Q: What is the target, and where does the binder meet it?

A: It is uracil-DNA glycosylase from Mycobacteriales, a DNA repair enzyme. An 81-residue minibinder faces a patch of helices and loops rich in arginine. The structures and binding effects described here are computed, and however reasonable they seem, none is measured.

Q: The target sequence is MRIPSAPRTLESHAVRAERAARIRDPHVEPINSLIDEIARAIGYPALPYIDPTFGGTQARALMVLKAPEADADPDKAGTRLLSIDNDDTGAANLFDAFARHGIDRTDITPWNICPFPIAGDNPTAAERREAAPYTRKLLAMLPNLKFVVTLGAAARDGWKPRLLHPYRQLTIMAGASPSPPGINRADQRSSFEAAMIQLADRLR

The starting binder is DEELFMGALLIISVLVATGQPDKFGDFAQDFAQFLQELLDKAKNAKDPKVKKEYEEAYLDLKSVLKSELGIDAEQLIKDNQ

The predicted pose of the binder on its target:
């Protein structure tokens, strides 16, 4: 599978169209059907699908961020993907970190602690409870999963093993979010980088 | 209490994984009693932190019962008084 050589390639209509044509490929289809279920449950016309260049159901690691973009406008052309190829700073930082540390994206499935847009800057307890059943369904689709990396405080604090995977042993790593403004601080950049190094080491 | 909470989650997980949600009836009284115990402990807790812990445990178990089995925790308590 062709991996982009530069970040932000989903800026291109042609790249978005090619990815959109593959969102039902066998390795992502069950997860993207779950995303359809979530969209119907919350009354949204669409939510971002898993980018088919990622591992999907075959992934050994789950990469968990906070929530889809709060400004996901249904009138915008094309649905954004859960991907490190998105045209935003957080995605570009992840792209560069994967490149720096030799992380194979086919080992990774991206997710969010709340797989739907949230009302404020951080998910509420009620939003986290609403999200948890969907994360449990996702985990049931990931037989090869061994690792979880949470990025940012919302994902770290929302990942409750005893509610999500009470009898499954997963190695959980945490780092700072790749996104501004936090990533602009040196301590947050170091925390993010350390988590990427740990993830790369586990995957080797 | 931790052991009981984890045991409750285990029972739900096994029923779902084995395709036997209709077997929940064998555990209904035990679940209703445990849910009521969590409510009573939250009501009687003097330390606000302890009170919140029992309230959160109740809400967590209620959420799992609903999402995994379609069971309403308050109705379950009522039906097994």
């Amino acid at each position: 599978m062709r991996i982009p050589s530069a970040p932000r390639t989903l800026e291109s209509h042609a790249v978005r169209a090619e990815r959109a044509a593959r969102i039902r490929d066998p390795h992502v289809e069950p997860i993207n059907s779950l995303i359809d279920e979530i969209a119907r449950a919350i009354g949204y016309p669409a939510l971002p699908y898993i980018d088919p260049t990622f591992g999907g159901t075959q992934a050994r690691a789950l990469m968990v961020l906070k929530a889809p973009e709060a400004d996901a406008d249904p009138d915008k052309a094309g649905t954004r993907l859960l991907s490190i190829d998105n045209d935003d700073t957080g995605a570009a930082n992840l792209f560069d970190a994967f490149a720096r540390h030799g992380i194979d994206r086919t080992d990774i499935t991206p997710w969010n602690i709340c797989p739907f847009p949230i009302a404020g800057d951080n998910p509420t307890a009620a939003e986290r409870r609403e999200a948890a059943p969907y994360t449990r369904k996702l985990l049931a689709m990931l037989p090869n999963l061994k690792f979880v990396v949470t990025l940012g405080a919302a994902a770290r604090d929302g990942w409750k093993p005893r509610l999500l995977h009470p009898y499954r042993q997963l190695t959980i790593m945490a780092g700072a979010s790749p996104s501004p403004p936090g990533i602009n601080r040196a301590d947050q950049r170091s925390s993010f980088e350390a988590a990427m190094i740990q993830l790369a080491d586990r995957l080797r | 209490d931790e052991e009981l909470f984890m045991g409750a989650l285990l029972i739900i997980s096994v029923l779902v994984a084995t395709g036997q949600p209709d077997k929940f009836g064998d555990f209904a009284q035990d679940f209703a009693q445990f849910l009521q115990e969590l409510l009573d402990k939250a009501k009687n807790a003097k330390d606000p932190k302890v009170k919140k812990e029992y309230e959160e445990a109740y809400l967590d178990l209620k959420s799992v019962l609903k999402s995994e089995l379609g069971i309403d925790a308050e109705q379950l308590i009522k039906d097994n008084q």

How do they fit together?

A: On binder helix 1, Glu2 forms a salt bridge with target Arg162, while Met6, Leu9 and Leu10 cover target Arg162, Pro166 and Tyr167. On helix 3, Glu56 and Asp60 pair with target Arg129, and Glu68 with target Arg136. This is the first baseline, the best design so far, against which each candidate is judged.

Q: What do the mutations D60R and E68L do?

A: They are predicted to diminish binding sharply. Binder Asp60 and Glu68 pair with target Arg129 and Arg136. One becomes positive and the other uncharged, which may explain why no reliable pose emerges.

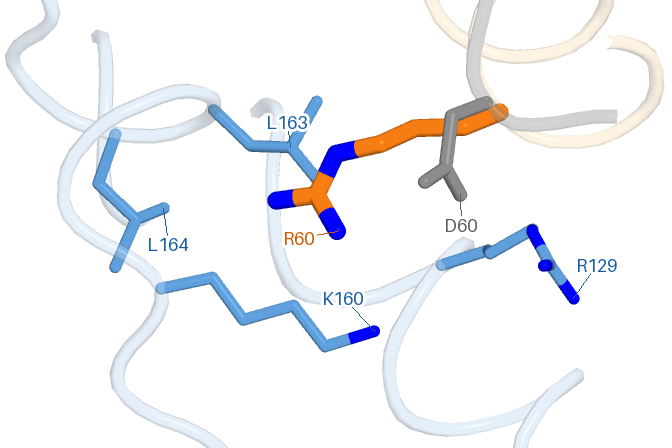
D60R laid onto the baseline pose near target Arg129, Lys160 and Leu163, with the old side chain gray, the new orange and target residues blue. Here and below, any dashes link polar atoms that lie close in one sampled model; some don't hold up in repeat predictions, and the text doesn't count them.

Q: And E56K with L59M?

A: Predicted affinity falls steeply. Both original helix 3 residues contact target Arg129, Glu56 by charge and Leu59 by packing. The new placement is uncertain, but lysine would probably repel that arginine.

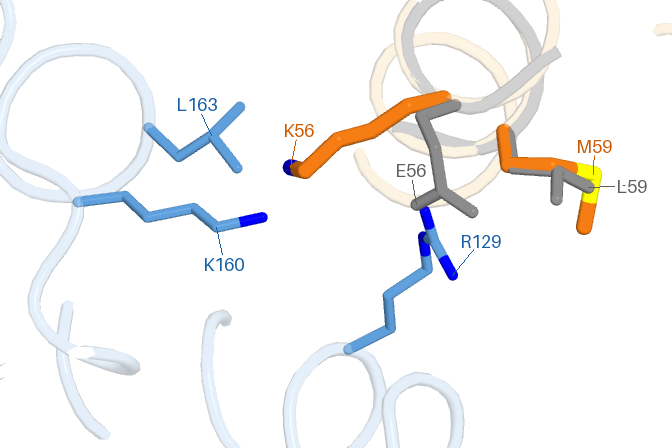
E56K and L59M laid onto the baseline pose near target Arg129.

Q: What about E2R and E68Q?

A: The predicted effect is strongly negative, with no dependable pose. Reversing one charge and neutralizing the other removes the acidic partners of target Arg162 and Arg136. Either could be responsible.

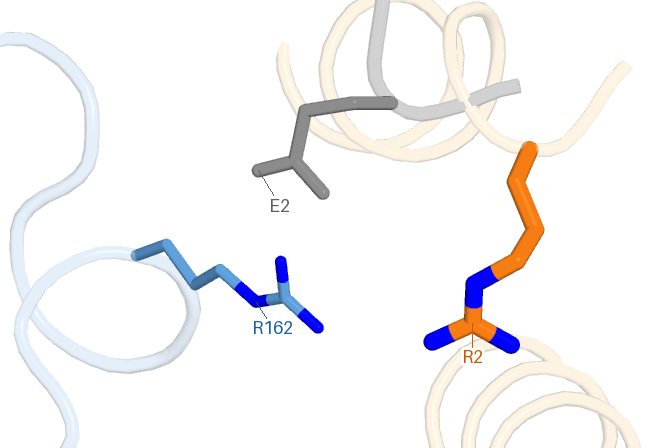
E2R laid onto the baseline pose beside target Arg162.

Q: How do E2Q, L9V and L10I fare?

A: They are predicted to be tolerated, with essentially no change, so the baseline stays. Binder Gln2 trades the salt bridge to target Arg162 for a hydrogen bond and packing. Val9 shifts from target Arg162 to Pro166, Ile10 touches both Pro166 and Tyr167, and binder Ser63 gains contact with target Arg129. A charge at position 2 thus seems dispensable in this combination.

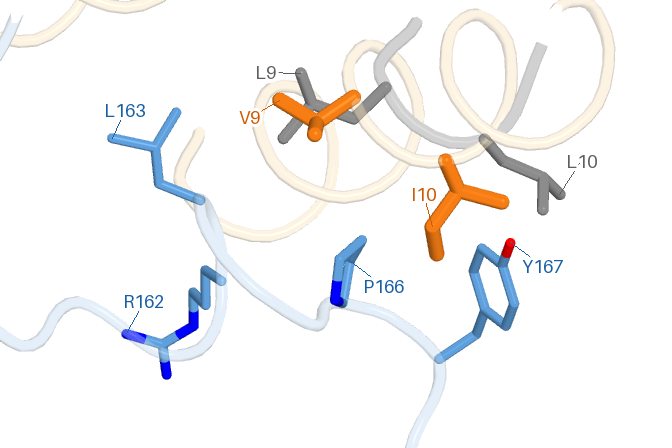
L9V and L10I near target Arg162, Pro166 and Tyr167.

Q: And L9Q, L10I and S67Y?

A: This candidate is less likely to bind, by the model, and its pose is unresolved. Since L10I appears in a tolerated combination, suspicion falls on the others. Gln9 puts a polar group where leucine lies against target Arg162, and bulky Tyr67 replaces a serine that touches target Pro133 and hydrogen-bonds to Arg136.

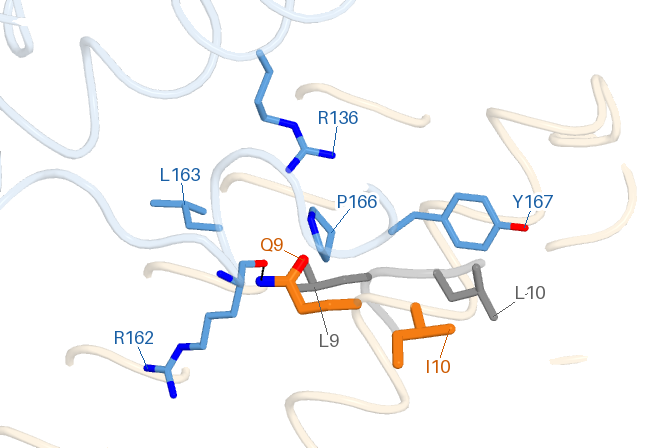
L9Q and L10I near target Arg162, Pro166 and Tyr167.

Q: What happens with G7L, S63A and E74D?

A: They are predicted to boost binding, and this becomes the baseline. Binder Ala63 rests against target Arg129, which serine only grazes. Position 7 still just brushes target Tyr167, and position 74, on helix 4, has no lasting contact. Binder Glu2 adds packing on target Arg162, and Leu9 gains packing and a backbone hydrogen bond with target Arg136, while Ser67 loses its bond there. Leucine and alanine may also steady the helices, but no mutation can be credited alone.

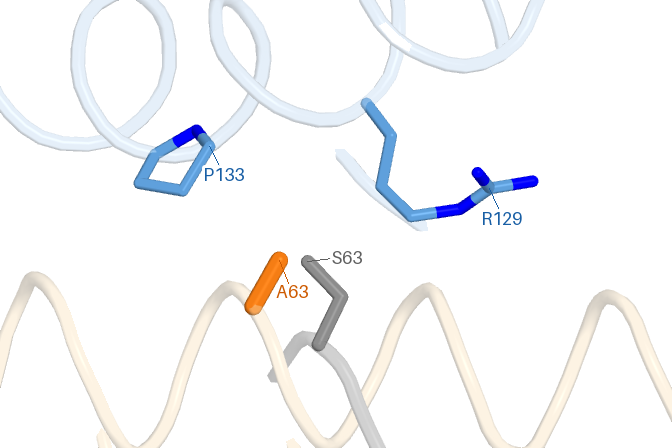
S63A near target Arg129 and Pro133.

Q: What of M6I, D60G and E68I?

A: These are predicted to be very damaging, leaving no trustworthy pose. Binder Met6 spans target Arg162, Pro166 and Tyr167, which shorter, branched isoleucine may not manage. Also removed are the acids that bridge to target Arg129 and Lys160 (Asp60) and Arg136 (Glu68).

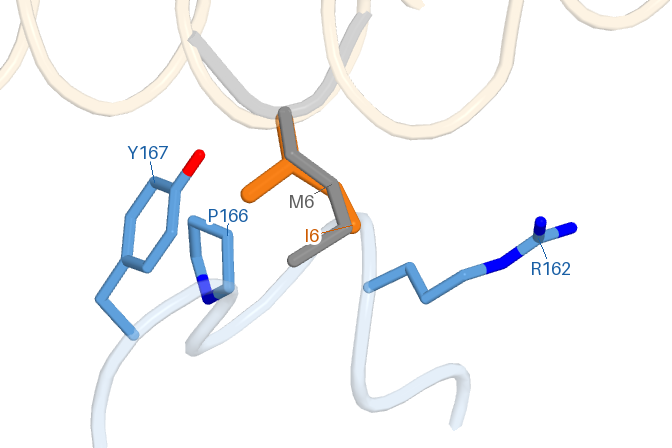
M6I laid onto the baseline pose near target Arg162, Pro166 and Tyr167.

Q: How about S67L and E68R?

A: Predicted affinity falls a long way, and the binder has no clear placement. Leucine may crowd target Pro133, where serine sits, and binder Arg68 would set like charges together at target Arg136.

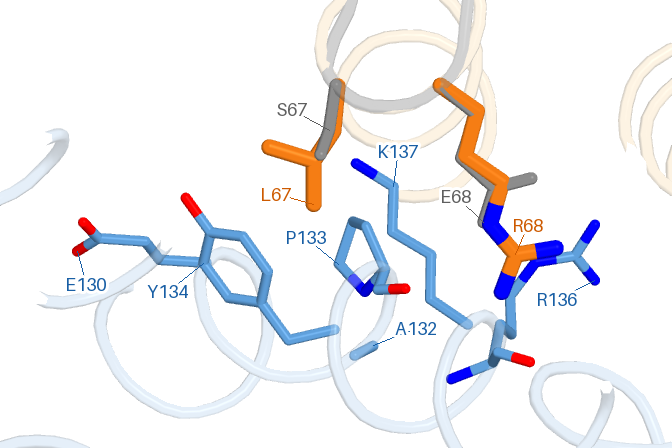
S67L and E68R laid onto the baseline pose near target Pro133, Arg136 and Lys137.

Q: And E2L, E3Q and M6Q?

A: The model makes binding much less likely, with no settled pose. Binder Leu2 can neither pair with nor hydrogen-bond to target Arg162 through its side chain, and Gln6 is probably too polar for methionine's place against target Pro166 and Tyr167. Binder Glu3 hardly reaches the target.

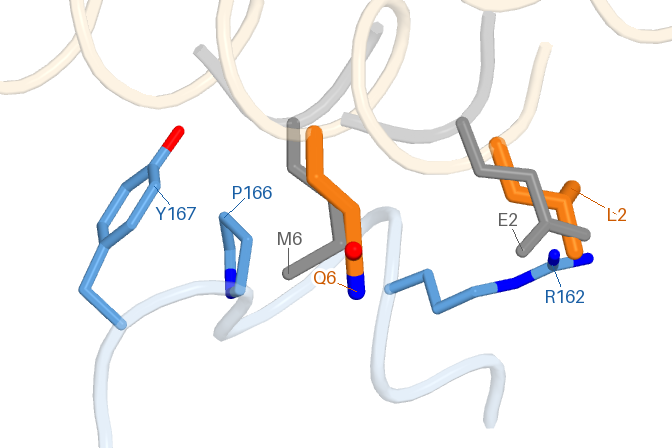
E2L and M6Q near target Arg162, Pro166 and Tyr167.

Q: What do E2P, S13A and L59Y give?

A: A large negative predicted effect, and an uncertain pose. Proline removes the salt bridge to target Arg162, alanine removes the hydroxyl of binder Ser13, which hydrogen-bonds to target Arg136, and tyrosine adds bulk beside target Arg129. Their shares cannot be separated.

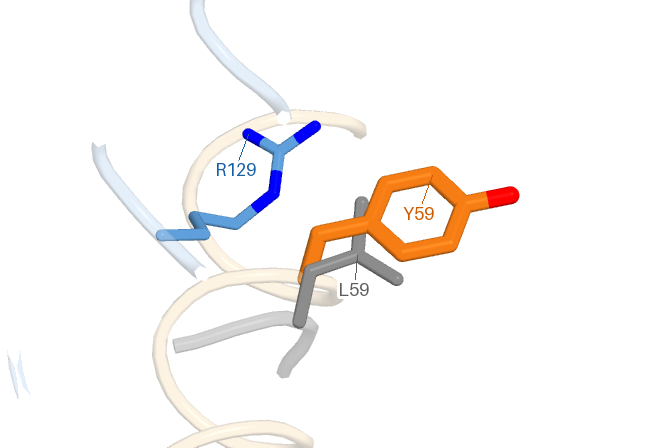
L59Y beside target Arg129.

Q: And L59Y paired with L7Y?

A: The pair is predicted to diminish binding. Binder Tyr59 still lies against target Arg129, so the ring can fit. Tyr7 loses leucine's faint touch on target Tyr167, and binder Glu68 loses its packing on target Arg136. These small changes only partly explain the result.

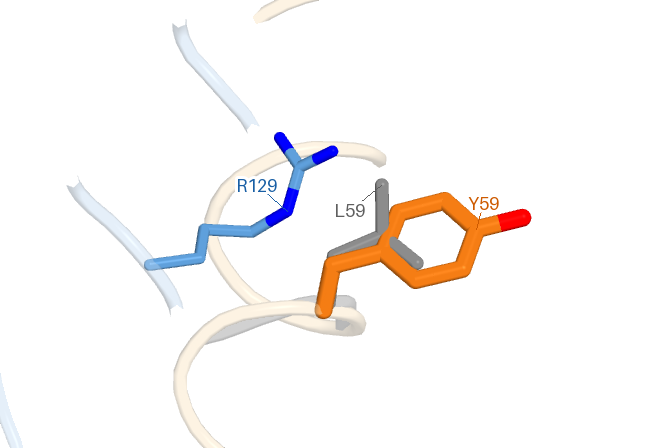
L59Y next to target Arg129.

Q: What about L9F and S67A?

A: Binding is predicted to diminish greatly, and no convincing pose remains. Binder Leu9 fits against target Arg136 and Leu163, where a rigid ring may be too large. Serine to alanine beside target Pro133 looks milder, though it is not tested alone.

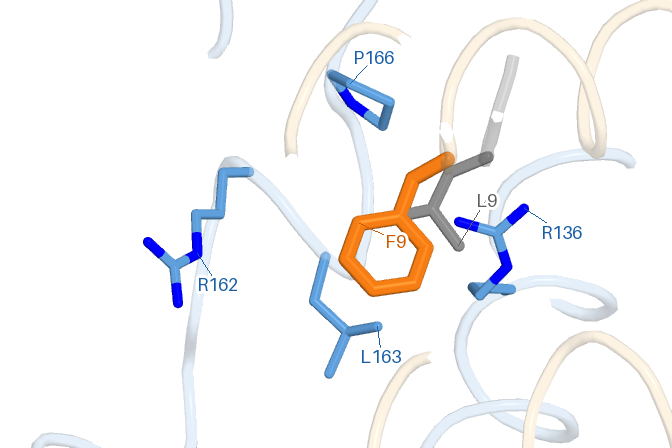
L9F among target Arg136, Arg162, Leu163 and Pro166.

Q: How do E2D and L7M fare?

A: They are predicted to be highly advantageous, and this candidate becomes the baseline. The shorter binder Asp2 keeps both the salt bridge and the packing with target Arg162. Met7, like leucine, only skims target Tyr167, while binder Glu68 gains contact with target Pro133. The binder may seat better, but the contacts do not account for so large a gain.

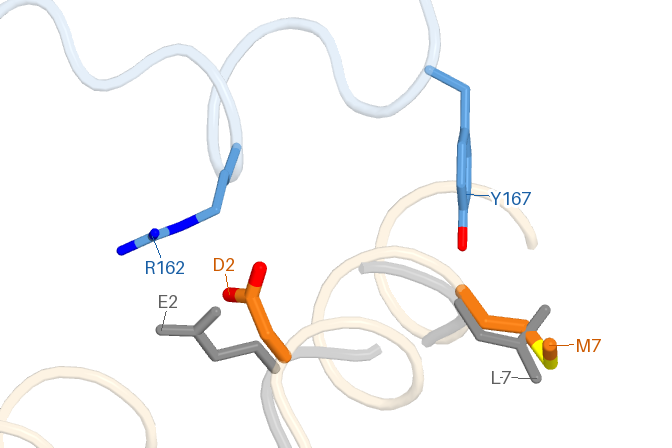
E2D and L7M near target Arg162 and Tyr167.

Q: And L10M, E56L and D60I?

A: Predicted affinity drops heavily, with the pose in doubt. Hydrophobic residues replace both acids facing target Arg129, also forfeiting the bridge to target Lys160. That seems a likelier cause than exchanging leucine for methionine against target Tyr167.

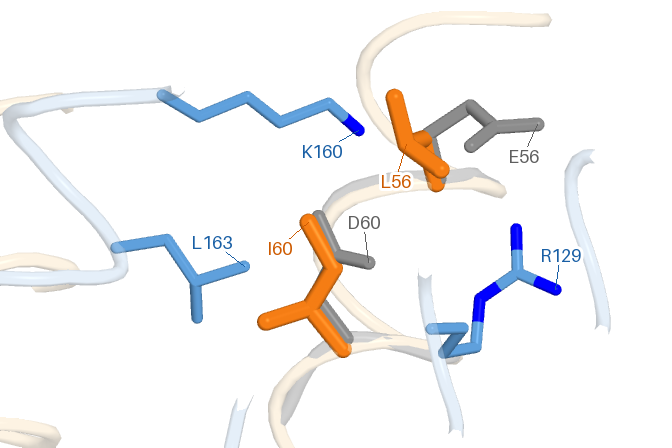
E56L and D60I laid onto the baseline pose near target Arg129, Lys160 and Leu163.

Q: What comes of I12M and A63G?

A: The pair is predicted to be severely damaging, and yields no reliable pose. Binder Ile12 has only a glancing contact with target Arg136. Glycine removes the methyl group that Ala63 rests on target Arg129, and may loosen helix 3.

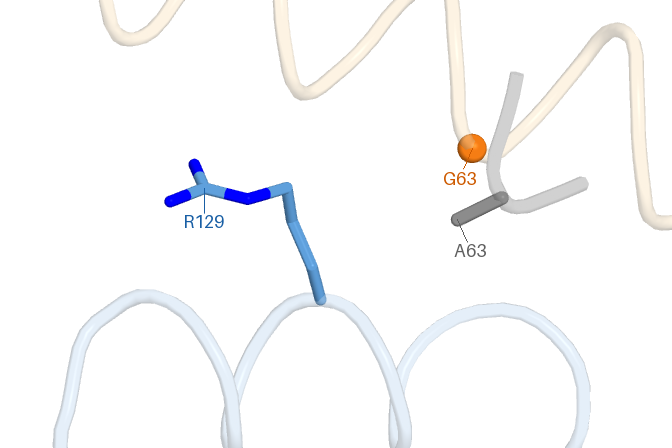
A63G beside target Arg129.

Q: And D2E, E3K and L9F?

A: By the model, binding is far less likely, and the placement is unclear. Position 2 returns to glutamate, which pairs with target Arg162 in earlier designs. Lysine replaces binder Glu3, now in a backbone hydrogen bond with target Tyr167, and adds positive charge near a basic surface. Phe9 may again crowd target Arg136 and Leu163.

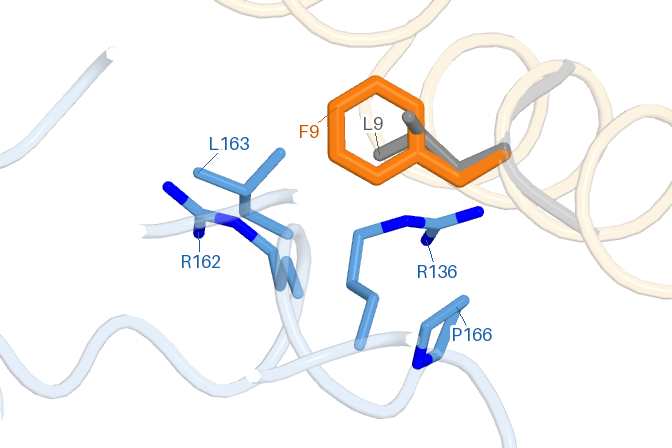
L9F laid onto the baseline pose near target Arg136, Arg162 and Leu163.

Q: What about L9H and V64I?

A: The predicted effect is markedly negative, with no firm pose. Binder Leu9 and Val64 both lie against target Arg136, so a polar ring and an extra carbon may disrupt a close fit.

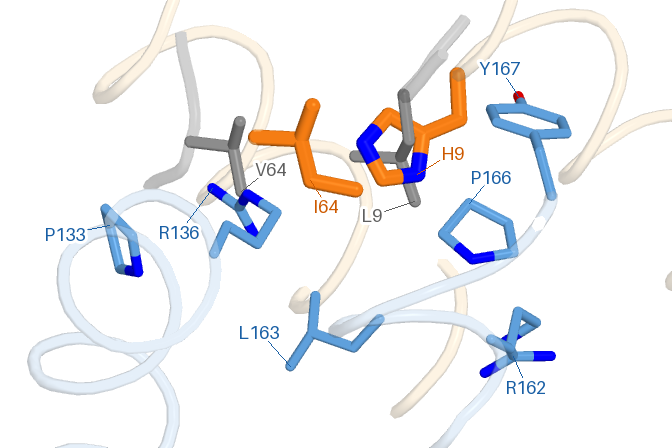
L9H and V64I near target Pro133, Arg136 and Leu163.

Q: And D2N, L59M and D60E?

A: Though conservative, they are predicted to diminish binding substantially, and the pose is unresolved. Asn2 gives up the charge facing target Arg162, but neutral glutamine is tolerated there in an earlier combination. Met59 alters the packing surface for target Arg129, and Glu60 may be too long to bridge target Arg129 and Lys160 as aspartate does.

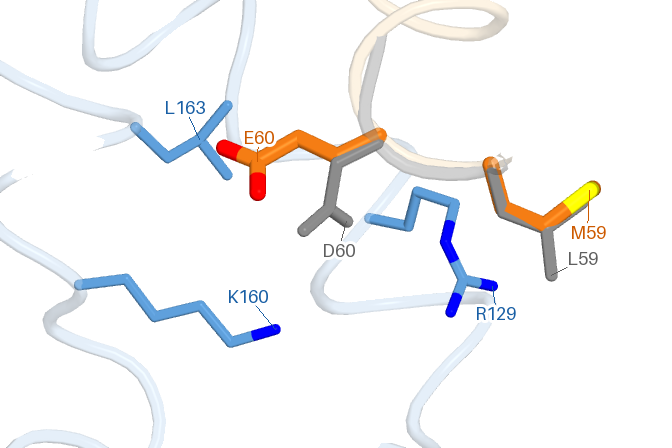
L59M and D60E laid onto the baseline pose near target Arg129, Lys160 and Leu163.

Q: Which design is best overall?

A: The one carrying E2D, G7M, S63A and E74D. It has a confidently modelled interface, and its predicted binding is far better than the start's.

Its sequence is DDELFMMALLIISVLVATGQPDKFGDFAQDFAQFLQELLDKAKNAKDPKVKKEYEEAYLDLKAVLKSELGIDADQLIKDNQ

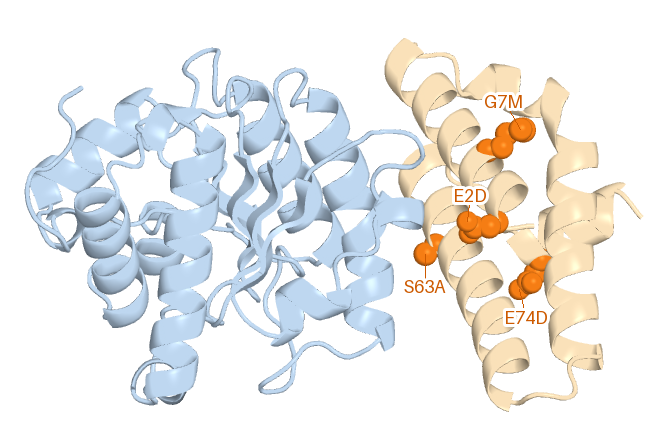
The final complex, with the target pale blue, the binder pale orange and side chains that differ from the start as orange spheres.

Q: What does this target want from a binder?

A: The predictions favor acids facing its basic residues: binder Glu56 and Asp60 at target Arg129, Asp60 also at Lys160, Glu68 at Arg136, and Asp2 at Arg162, where glutamine can also serve. They favor nonaromatic hydrophobic side chains at binder positions 6, 9 and 10, across target Arg136, Arg162, Leu163, Pro166 and Tyr167. Binder Leu59 and Ala63 cushion target Arg129, Val64 and Ser13 meet target Arg136, and small Ser67 fits beside target Pro133.

Because the mutations come in groups, the cautions are inferences. The predictions argue against removing or reversing the helix 3 acids, rings or polar groups at position 9, bulk at 67, and glycine in the contacting face of helix 3.